Student: The target is a SnoaL-like domain-containing protein from Sphingomonadales.

Target sequence: MNFEWAKQWINSFVDVDAAMEYYADDCDFRDFPLEHIFLNDKAGLARAFIPFGNSDPENGRGIHSFEVTEFRGDEKSAIILWRWTARECDSFFGLPNPGRAEISTVGMSYHEYRDGKIVREYVHSDQIHVVQALGYPVSIPHYWNDQDFA

Starting binder: MKRKLTPAERLYLRSLALNKAALIFARSGAKTAVFDVPVGTDENYARVYATIDDEGVLTVRLVYSDEEDDQ

Structure prediction before any mutation:
């Protein structure tokens, strides 16, 4: 497992059958911010990957791409940092995108491996950035700017 | 006795709470929400009390699972 493997893995998403070859049959998958949860449910994971295949750009599910920016790990486990970009989406997680603006954010995947296959994947991403990019006014207080902060 | 949450786990739960709250408020238009966020499994979690004001300032208060029995 290295940076080149991570690029091959994430670029395989355009072909769901190829992508599923990276996963053990008993894999656990969890995307924490989005609550996509497939525990020993590889068939469910495959169905959830369908939009990343980019097979129907007219249906509003979008054209998705990933760029791996960092890899840290070995044959037992890894952290993979990436940038996700989506074009031609009508919505993101139920939030309207009426102009089909291109949206991009960063995230990471935590992997555990067995015999060169993913047995566990945990995904985290910056969804506050996505919500802000869609035009929702969301801000987080910066506690270090408070007068009483010590 | 419940497992003690580490400082890193507490920060992780806060980050997840903020991200989930932003999605909930954007989807619903609500100004308050209550929900749970777990650490890896459902055995360790935080109950999140979230608010967003009219200017979009999002705040969260977390009650961590290792603190609920100490009242």
């Amino acid at each position: 497992m290295n940076f080149e493997w991570a690029k091959q893995w994430i670029n395989s998403f355009v072909d769901v059958d190829a992508a599923m070859e990276y996963y053990a049959d008993d894999c656990d998958f969890r995307d924490f911010p989005l609550e996509h949860i497939f525990l020993n449910d590889k068939a469910g994971l495959a169905r959830a990957f369908i939009p990343f295949g980019n097979s129907d750009p007219e249906n509003g599910r979008g054209i998705h791409s990933f760029e791996v920016t960092e890899f840290r790990g070995d044959e037992k486990s890894a952290i993979i940092l990436w940038r996700w970009t989506a074009r031609e989406c009508d919505s993101f997680f139920g939030l309207p995108n009426p102009g089909r603006a291109e949206i991009s954010t960063v995230g990471m995947s935590y992997h555990e491996y067995r015999d060169g296959k993913i047995v566990r994947e945990y995904v985290h991403s910056d969804q506050i950035h996505v919500v802000q990019a869609l035009g929702y006014p969301v801000s987080i207080p910066h506690y270090w700017n408070d007068q009483d902060f010590a | 006795m419940k497992r003690k949450l580490t400082p890193a786990e507490r920060l992780y739960l806060r980050s997840l709470a903020l991200n989930k709250a932003a999605l909930i408020f954007a989807r619903s238009g609500a100004k308050t929400a209550v929900f749970d966020v777990p650490v890896g499994t459902d055995e360790n979690y935080a109950r999140v009390y979230a608010t967003i004001d009219d200017e979009g300032v999002l705040t969260v208060r977390l009650v961590y699972s290792d603190e609920e029995d100490d009242q």

All structures and binding effects here are predictions rather than measurements, and may be mistaken.

What comes of the first round, which changes the binder's leucine 16 to glycine and alanine 26 to lysine?

Tutor: It ranks worse, so the starting design remains our reference. Both residues lie in helix 1, where Leu16 rests on the target's Phe32 and Pro33, and Ala26 on its Leu95, Val131 and Tyr136. The variant cannot be placed reliably. Glycine may loosen the helix, and lysine may be ill suited to that nonpolar patch.

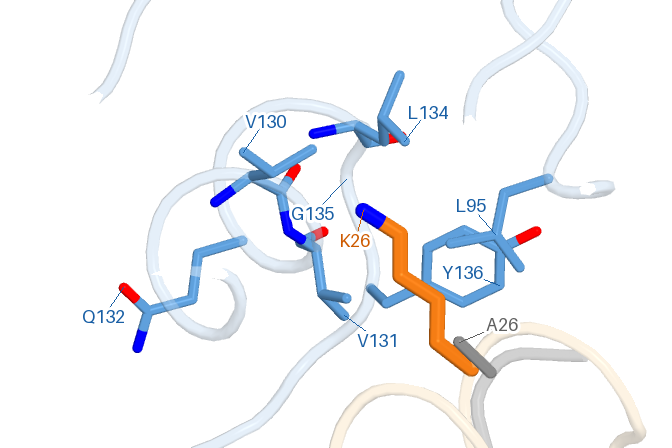
Alanine 26 to lysine, overlaid on the earlier pose near target Leu95, Val131 and Tyr136, with the old side chain gray, the new one orange and target residues blue. Only one of the repeated predictions is pictured each time, with dashes for its possible hydrogen bonds; only those that persist from model to model count as bonds in the text.

Student: What about glycine 56 to tryptophan?

Tutor: That ranks better and becomes the reference. Position 56, in strand 3, keeps its backbone hydrogen bond with the target's Ser139, while the new ring lies against target Tyr136, Pro137 and Val138. It probably covers nonpolar loop surface that glycine leaves bare.

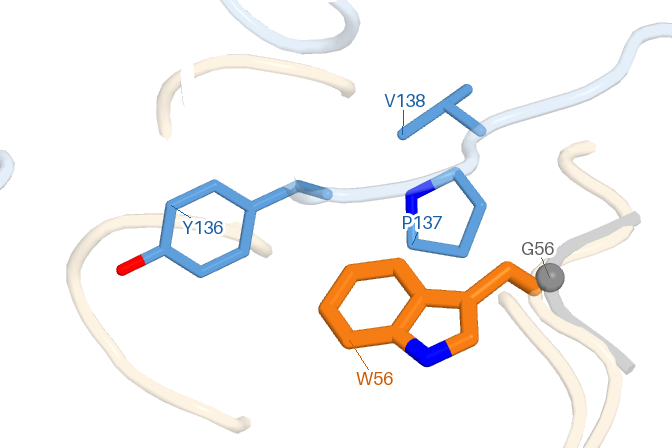
Glycine 56 to tryptophan, beside target Tyr136, Pro137 and Val138.

Student: Round three changes tyrosine 12 to phenylalanine and valine 39 to leucine.

Tutor: The pair ranks better, and both are kept. In helix 1, Tyr12 touches and hydrogen-bonds to target His124; phenylalanine gives up that bond but packs against both His124 and the target's Phe32. Binder loop residue 39, previously without a steady contact, now grazes Phe32. Extra nonpolar contact there may help, through either edit.

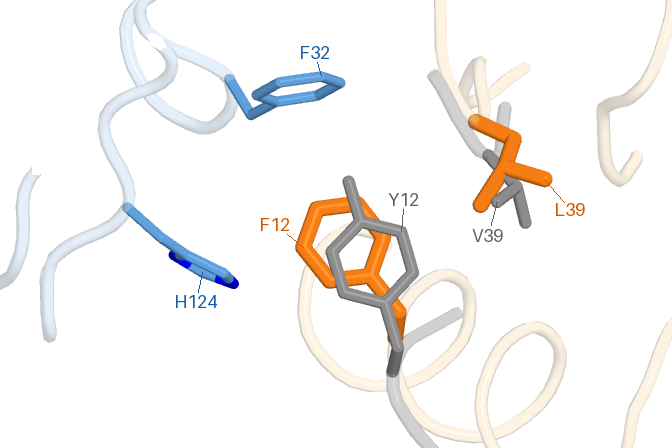
Tyrosine 12 to phenylalanine and valine 39 to leucine, with target Phe32 and His124.

Student: And leucine 11 to aspartate, leucine 18 to tyrosine, glutamate 55 to aspartate and tryptophan 56 to glycine?

Tutor: Together they rank far worse, with no dependable pose. In the reference, Leu11 has no steady partner, Leu18 meets target Ile140, and Glu55 brushes target Pro137. Losing the tryptophan's packing is a likely cost, though the other edits may contribute.

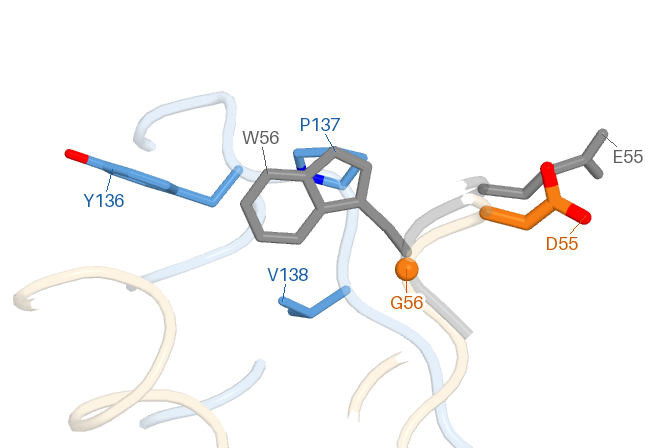
Tryptophan 56 to glycine and glutamate 55 to aspartate, near target Tyr136, Pro137 and Val138.

Student: How do leucine 23 to methionine and glutamate 55 to aspartate fare?

Tutor: They rank better, giving a new reference. Leu23 in helix 1 sits against target Gln127 and Val131, whereas methionine only skims target Phe93 and Val131. Either acid at binder loop position 55 brushes the target's Pro137. These contacts do not explain the gain.

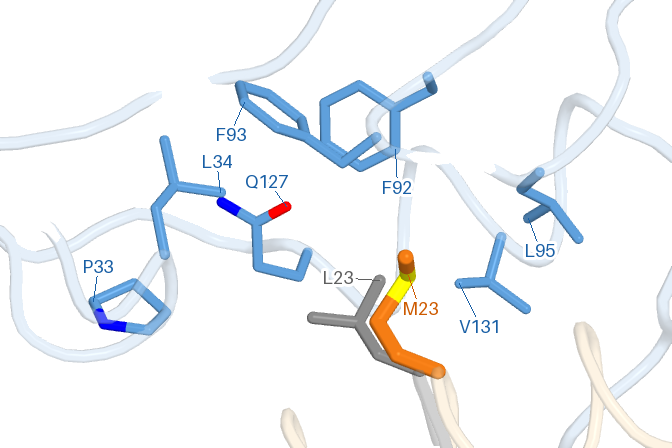
Leucine 23 to methionine, among target Pro33, Phe93, Gln127 and Val131.

Student: Round six takes leucine 16 to glutamate, leucine 18 to valine, lysine 20 to tyrosine and alanine 26 to valine.

Tutor: This set ranks far worse. Glu16 hydrogen-bonds to target His124 but lacks leucine's contact with target Phe32, which the binder's Phe12 also loses. Tyr20 replaces a salt bridge to target Glu35 with a hydrogen bond. Val18 still meets target Ile140, and Val26 adds target Val131 to its neighbors. Uncovering Phe32 and losing the charge pair are plausible costs, but neither is isolated.

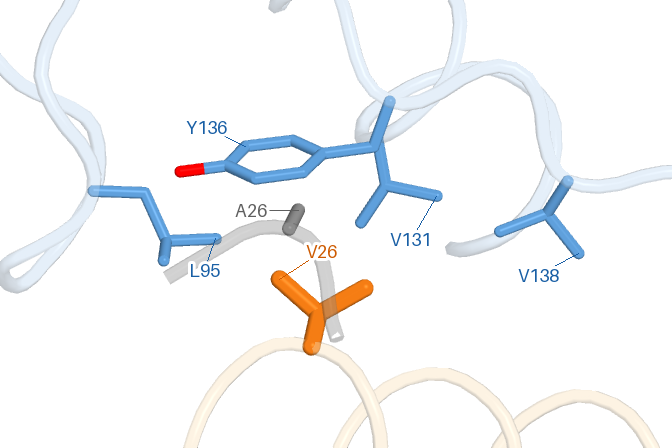
Alanine 26 to valine, with target Leu95, Val131 and Tyr136.

Student: What happens with leucine 16 to tyrosine, asparagine 19 to glutamate, alanine 26 to valine and leucine 58 to valine?

Tutor: The variant ranks far worse, and its placement is uncertain. In the reference, Asn19 in helix 1 hydrogen-bonds to the backbone of target Gln127 and Ile128, while Leu58 in strand 3 touches target Val138 and pairs with the Ser139 backbone. A longer, charged residue at 19 could disrupt asparagine's bonds, although four edits leave the cause open.

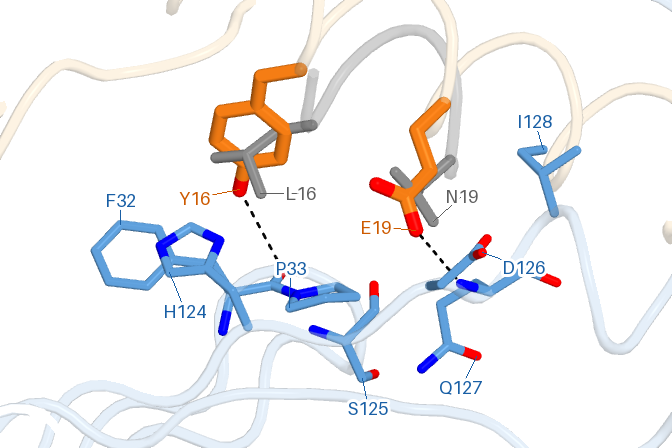
Asparagine 19 to glutamate and leucine 16 to tyrosine, near target Phe32, Gln127 and Ile128.

Student: And round eight, leucine 16 to tyrosine with valine 57 to threonine?

Tutor: It ranks worse. Tyr16 stays against target Phe32 and gains a hydrogen bond to its backbone, but loses leucine's contact with target His124. In strand 3, Thr57 meets target Pro141 just as valine does. An added hydrogen bond evidently does not guarantee a gain.

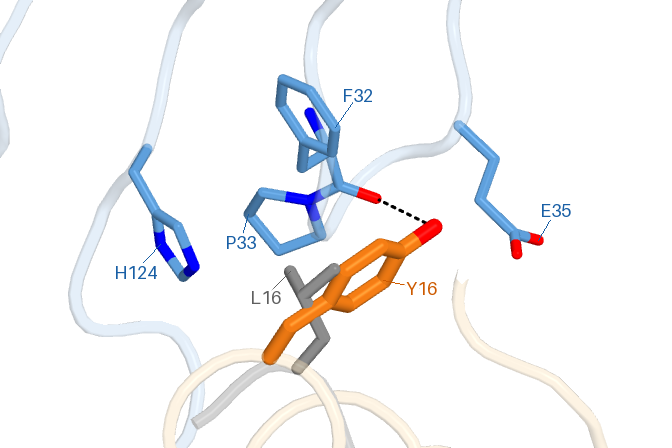
Leucine 16 to tyrosine, beside target Phe32, Pro33, Glu35 and His124.

Student: What about asparagine 19 to aspartate and alanine 22 to serine?

Tutor: Those rank far worse. Asp19 loses asparagine's bonds to the target backbone and brings a negative charge close to the target's Asp126, suggesting repulsion. Along the same helix, Ala22 nestles against target Val138, whereas the more polar serine makes only glancing contacts.

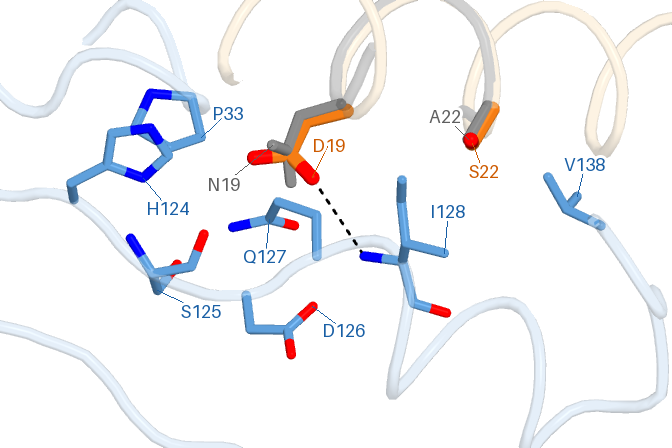
Asparagine 19 to aspartate and alanine 22 to serine, with target Asp126, Gln127, Ile128 and Val138.

Student: Round ten has phenylalanine 12 to glutamine, asparagine 19 to glutamine, arginine 27 to histidine and tryptophan 56 to glycine.

Tutor: Against the reference, it ranks far worse. Gln12 loses hold of target Phe32 and His124, and Gly56 retains only its backbone bond. Gln19 bonds to the target backbone at Ser125 and Gln127 instead of Gln127 and Ile128. In helix 1, Arg27 bonds to the backbone of target Phe93 and touches Leu95; histidine shifts to target Gly94. Removing two aromatic contacts probably accounts for part of the drop.

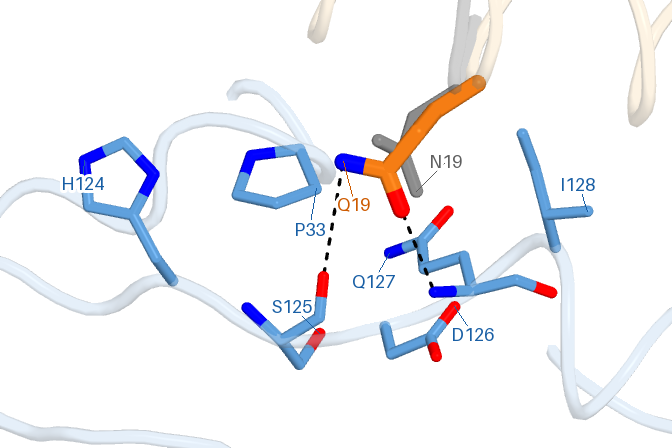
Asparagine 19 to glutamine, near target Ser125, Gln127 and Ile128.

Student: How about round eleven, lysine 2 to arginine and tryptophan 56 to glycine?

Tutor: That ranks worse. Binder loop position 2 has no steady target contact either way. Gly56 keeps the bond to target Ser139 but loses the packing on Tyr136, Pro137 and Val138, and the binder's Ala22 also parts from Val138. The missing ring is the likelier cause, mirroring round two.

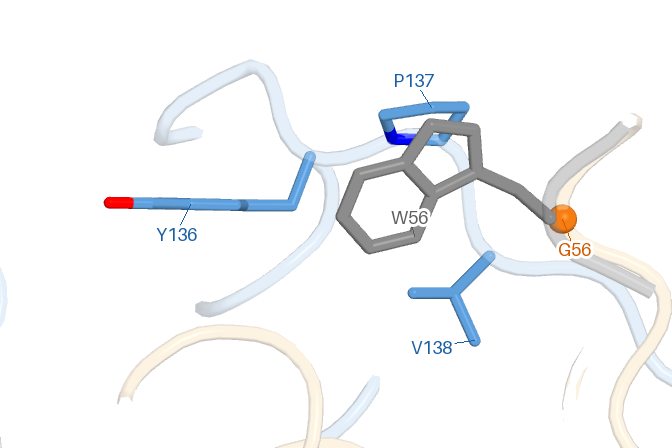
Tryptophan 56 to glycine, beside target Tyr136, Pro137 and Val138.

Student: And asparagine 19 to aspartate with threonine 41 to glutamine?

Tutor: The result ranks far worse. This time Asp19 keeps the backbone bonds to target Gln127 and Ile128, yet again sits near target Asp126. Binder loop residue 41 gains a faint touch on target Tyr122, while the binder's Ser15 and Gly40 lose hydrogen bonds to target His124 and Arg30. Both aspartate rounds point toward charge repulsion, though neither tests it alone.

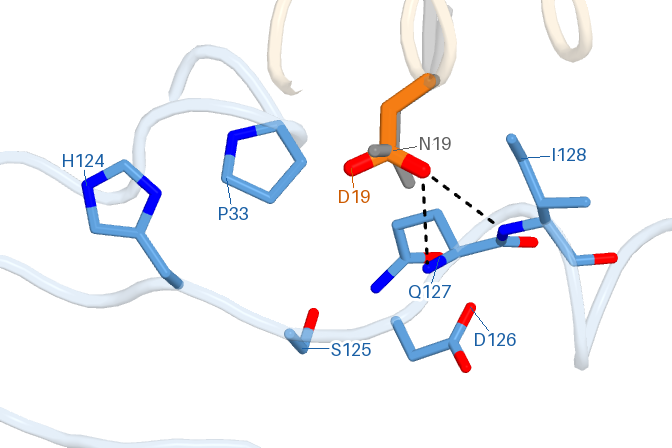
Asparagine 19 to aspartate, with target Asp126, Gln127 and Ile128.

Student: Round thirteen combines leucine 16 to tyrosine, alanine 30 to leucine, proline 38 to serine and valine 57 to threonine.

Tutor: It ranks better, and all four edits enter the reference. Where Leu16 meets target Phe32 and His124, tyrosine spreads over target Phe32, Pro33 and Glu35, hydrogen-bonding to Glu35 and the Phe32 backbone. Thr57 stays on target Pro141. Binder loop position 30 still has no steady contact, and Ser38 in strand 1 keeps proline's light touch on target Phe32 but not on Arg30.

The edits at 16 and 57 rank worse by themselves in round eight, so the binder's Leu30, Ser38 or both make the difference, perhaps by altering how it settles on the target.

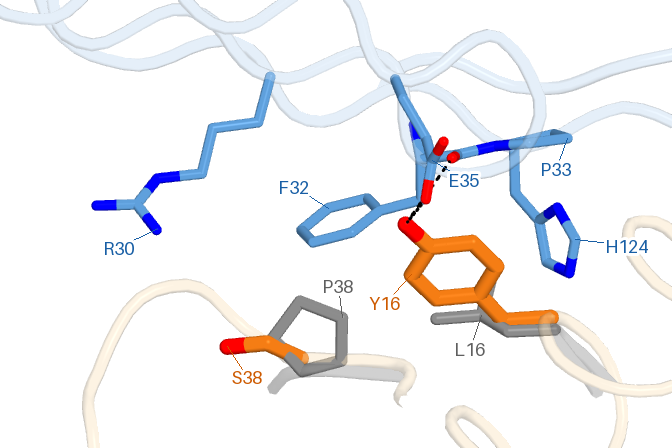
Leucine 16 to tyrosine and proline 38 to serine, near target Arg30, Phe32, Pro33 and Glu35.

Student: What of tyrosine 16 to tryptophan, leucine 18 to isoleucine, aspartate 55 to serine and leucine 58 to isoleucine?

Tutor: They rank far worse. Trp16 loses tyrosine's contact with target Pro33 and its hydrogen bond to Glu35. Ile18, Ser55 and Ile58 keep their partners and also reach target Ile128, Ser139 and Ile140, respectively. However, the binder's Asn19 and Ala22 stop packing against target Ile128 and Val138, so the new shapes may disturb a close fit.

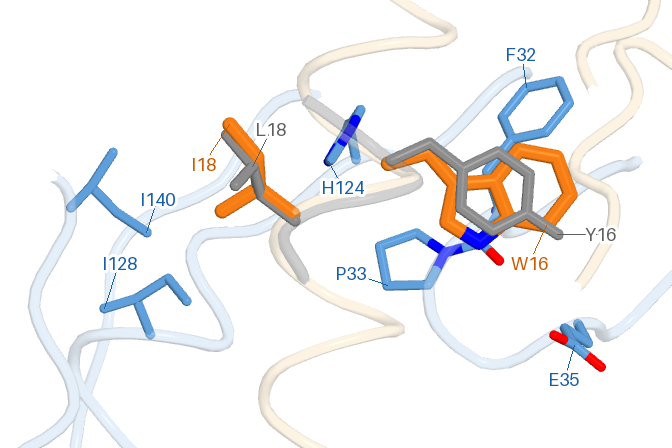
Tyrosine 16 to tryptophan and leucine 18 to isoleucine, with target Phe32, Glu35, Ile128 and Ile140.

Student: And alanine 22 to leucine, arginine 27 to glutamate, serine 38 to aspartate and leucine 58 to phenylalanine?

Tutor: This combination ranks far worse and yields no trustworthy pose. The reference's Ala22 and Leu58 both lean on target Val138, so enlarging them may crowd it. Glutamate also cannot donate the hydrogen bond that Arg27 gives the backbone of target Phe93. Ser38 only grazes target Phe32, and the effects cannot be separated.

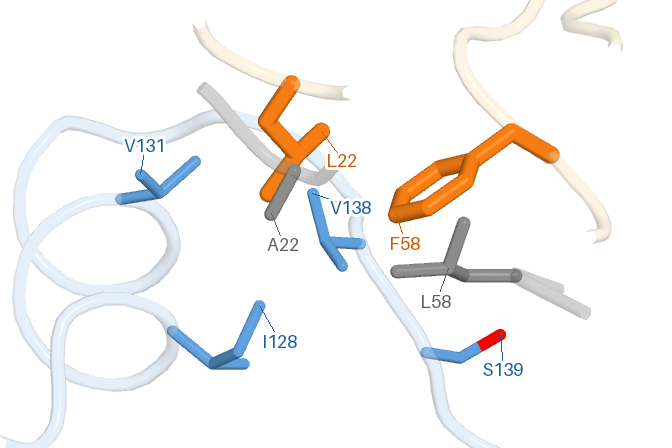
Leucine 58 to phenylalanine and alanine 22 to leucine, near target Ile128, Val131 and Val138.

Student: How does asparagine 19 to glutamine do with tryptophan 56 to glycine?

Tutor: It ranks far worse. Gln19 keeps asparagine's partners, but the tryptophan's packing disappears, and the binder's Tyr16 loses target Pro33 and its bond to Phe32. The drop exceeds that of round eleven, hinting that glutamine's extra length has its own cost, although the references differ.

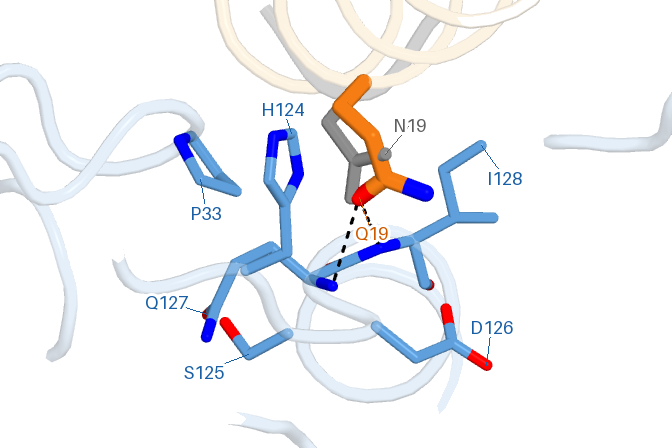
Asparagine 19 to glutamine, beside target Pro33, Gln127 and Ile128.

Student: What about tryptophan 56 to tyrosine?

Tutor: Tyrosine ranks worse. It keeps the backbone bond to target Ser139 and covers Tyr136 and Pro137, but neither it nor the binder's Ala22 now packs against target Val138. The binder's Phe25 and Ile52 gain contacts with that loop, apparently without making up for the smaller ring.

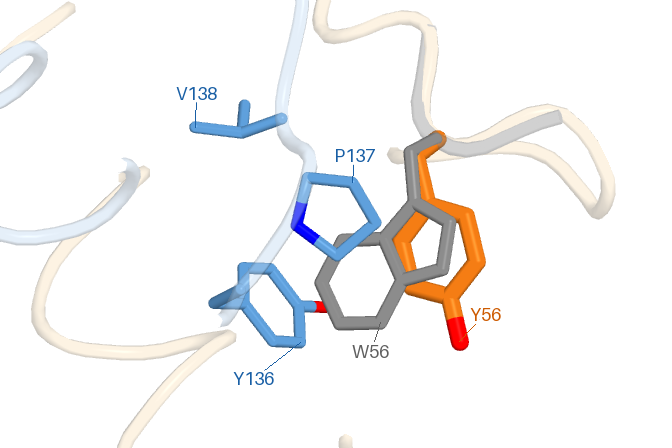
Tryptophan 56 to tyrosine, with target Tyr136, Pro137 and Val138.

Student: Which design comes out best overall?

Tutor: The one from round thirteen, which ranks far better than the start and has a confidently predicted interface. It carries Phe12, Tyr16, Met23, Leu30, Ser38, Leu39, Asp55, Trp56 and Thr57.

Final binder: MKRKLTPAERLFLRSYALNKAAMIFARSGLKTAVFDVSLGTDENYARVYATIDDDWTLTVRLVYSDEEDDQ

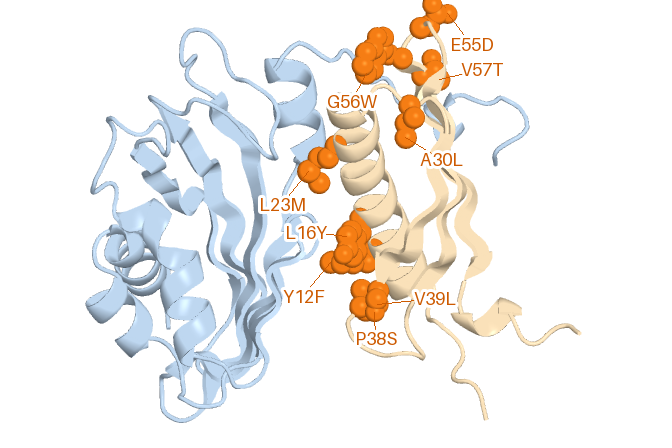
The whole final complex, with the target pale blue, the binder pale orange and side chains that differ from the start as orange spheres.

Student: So what does this target want from a binder?

Tutor: The predictions favor a strand that pairs with the backbone of target Ser139, with tryptophan at binder position 56, the best isolated gain. Beside it, Thr57 and Leu58 cover target Pro141 and Val138.

On the helix, they favor Phe12 and, in the right surroundings, Tyr16 over target Phe32, and a short, neutral Asn19 bonding to the backbone of target Gln127 and Ile128. The best design also has nonpolar Leu18 and Met23, small alanines at 22 and 26, Lys20 paired with target Glu35, and Arg27 reaching the backbone of target Phe93. These preferences are less certain, since they rest on combined edits.

They argue against shrinking the binder's Trp56, placing an acid near target Asp126, stripping nonpolar cover from target Phe32, or crowding target Val138 from binder positions 22 and 58.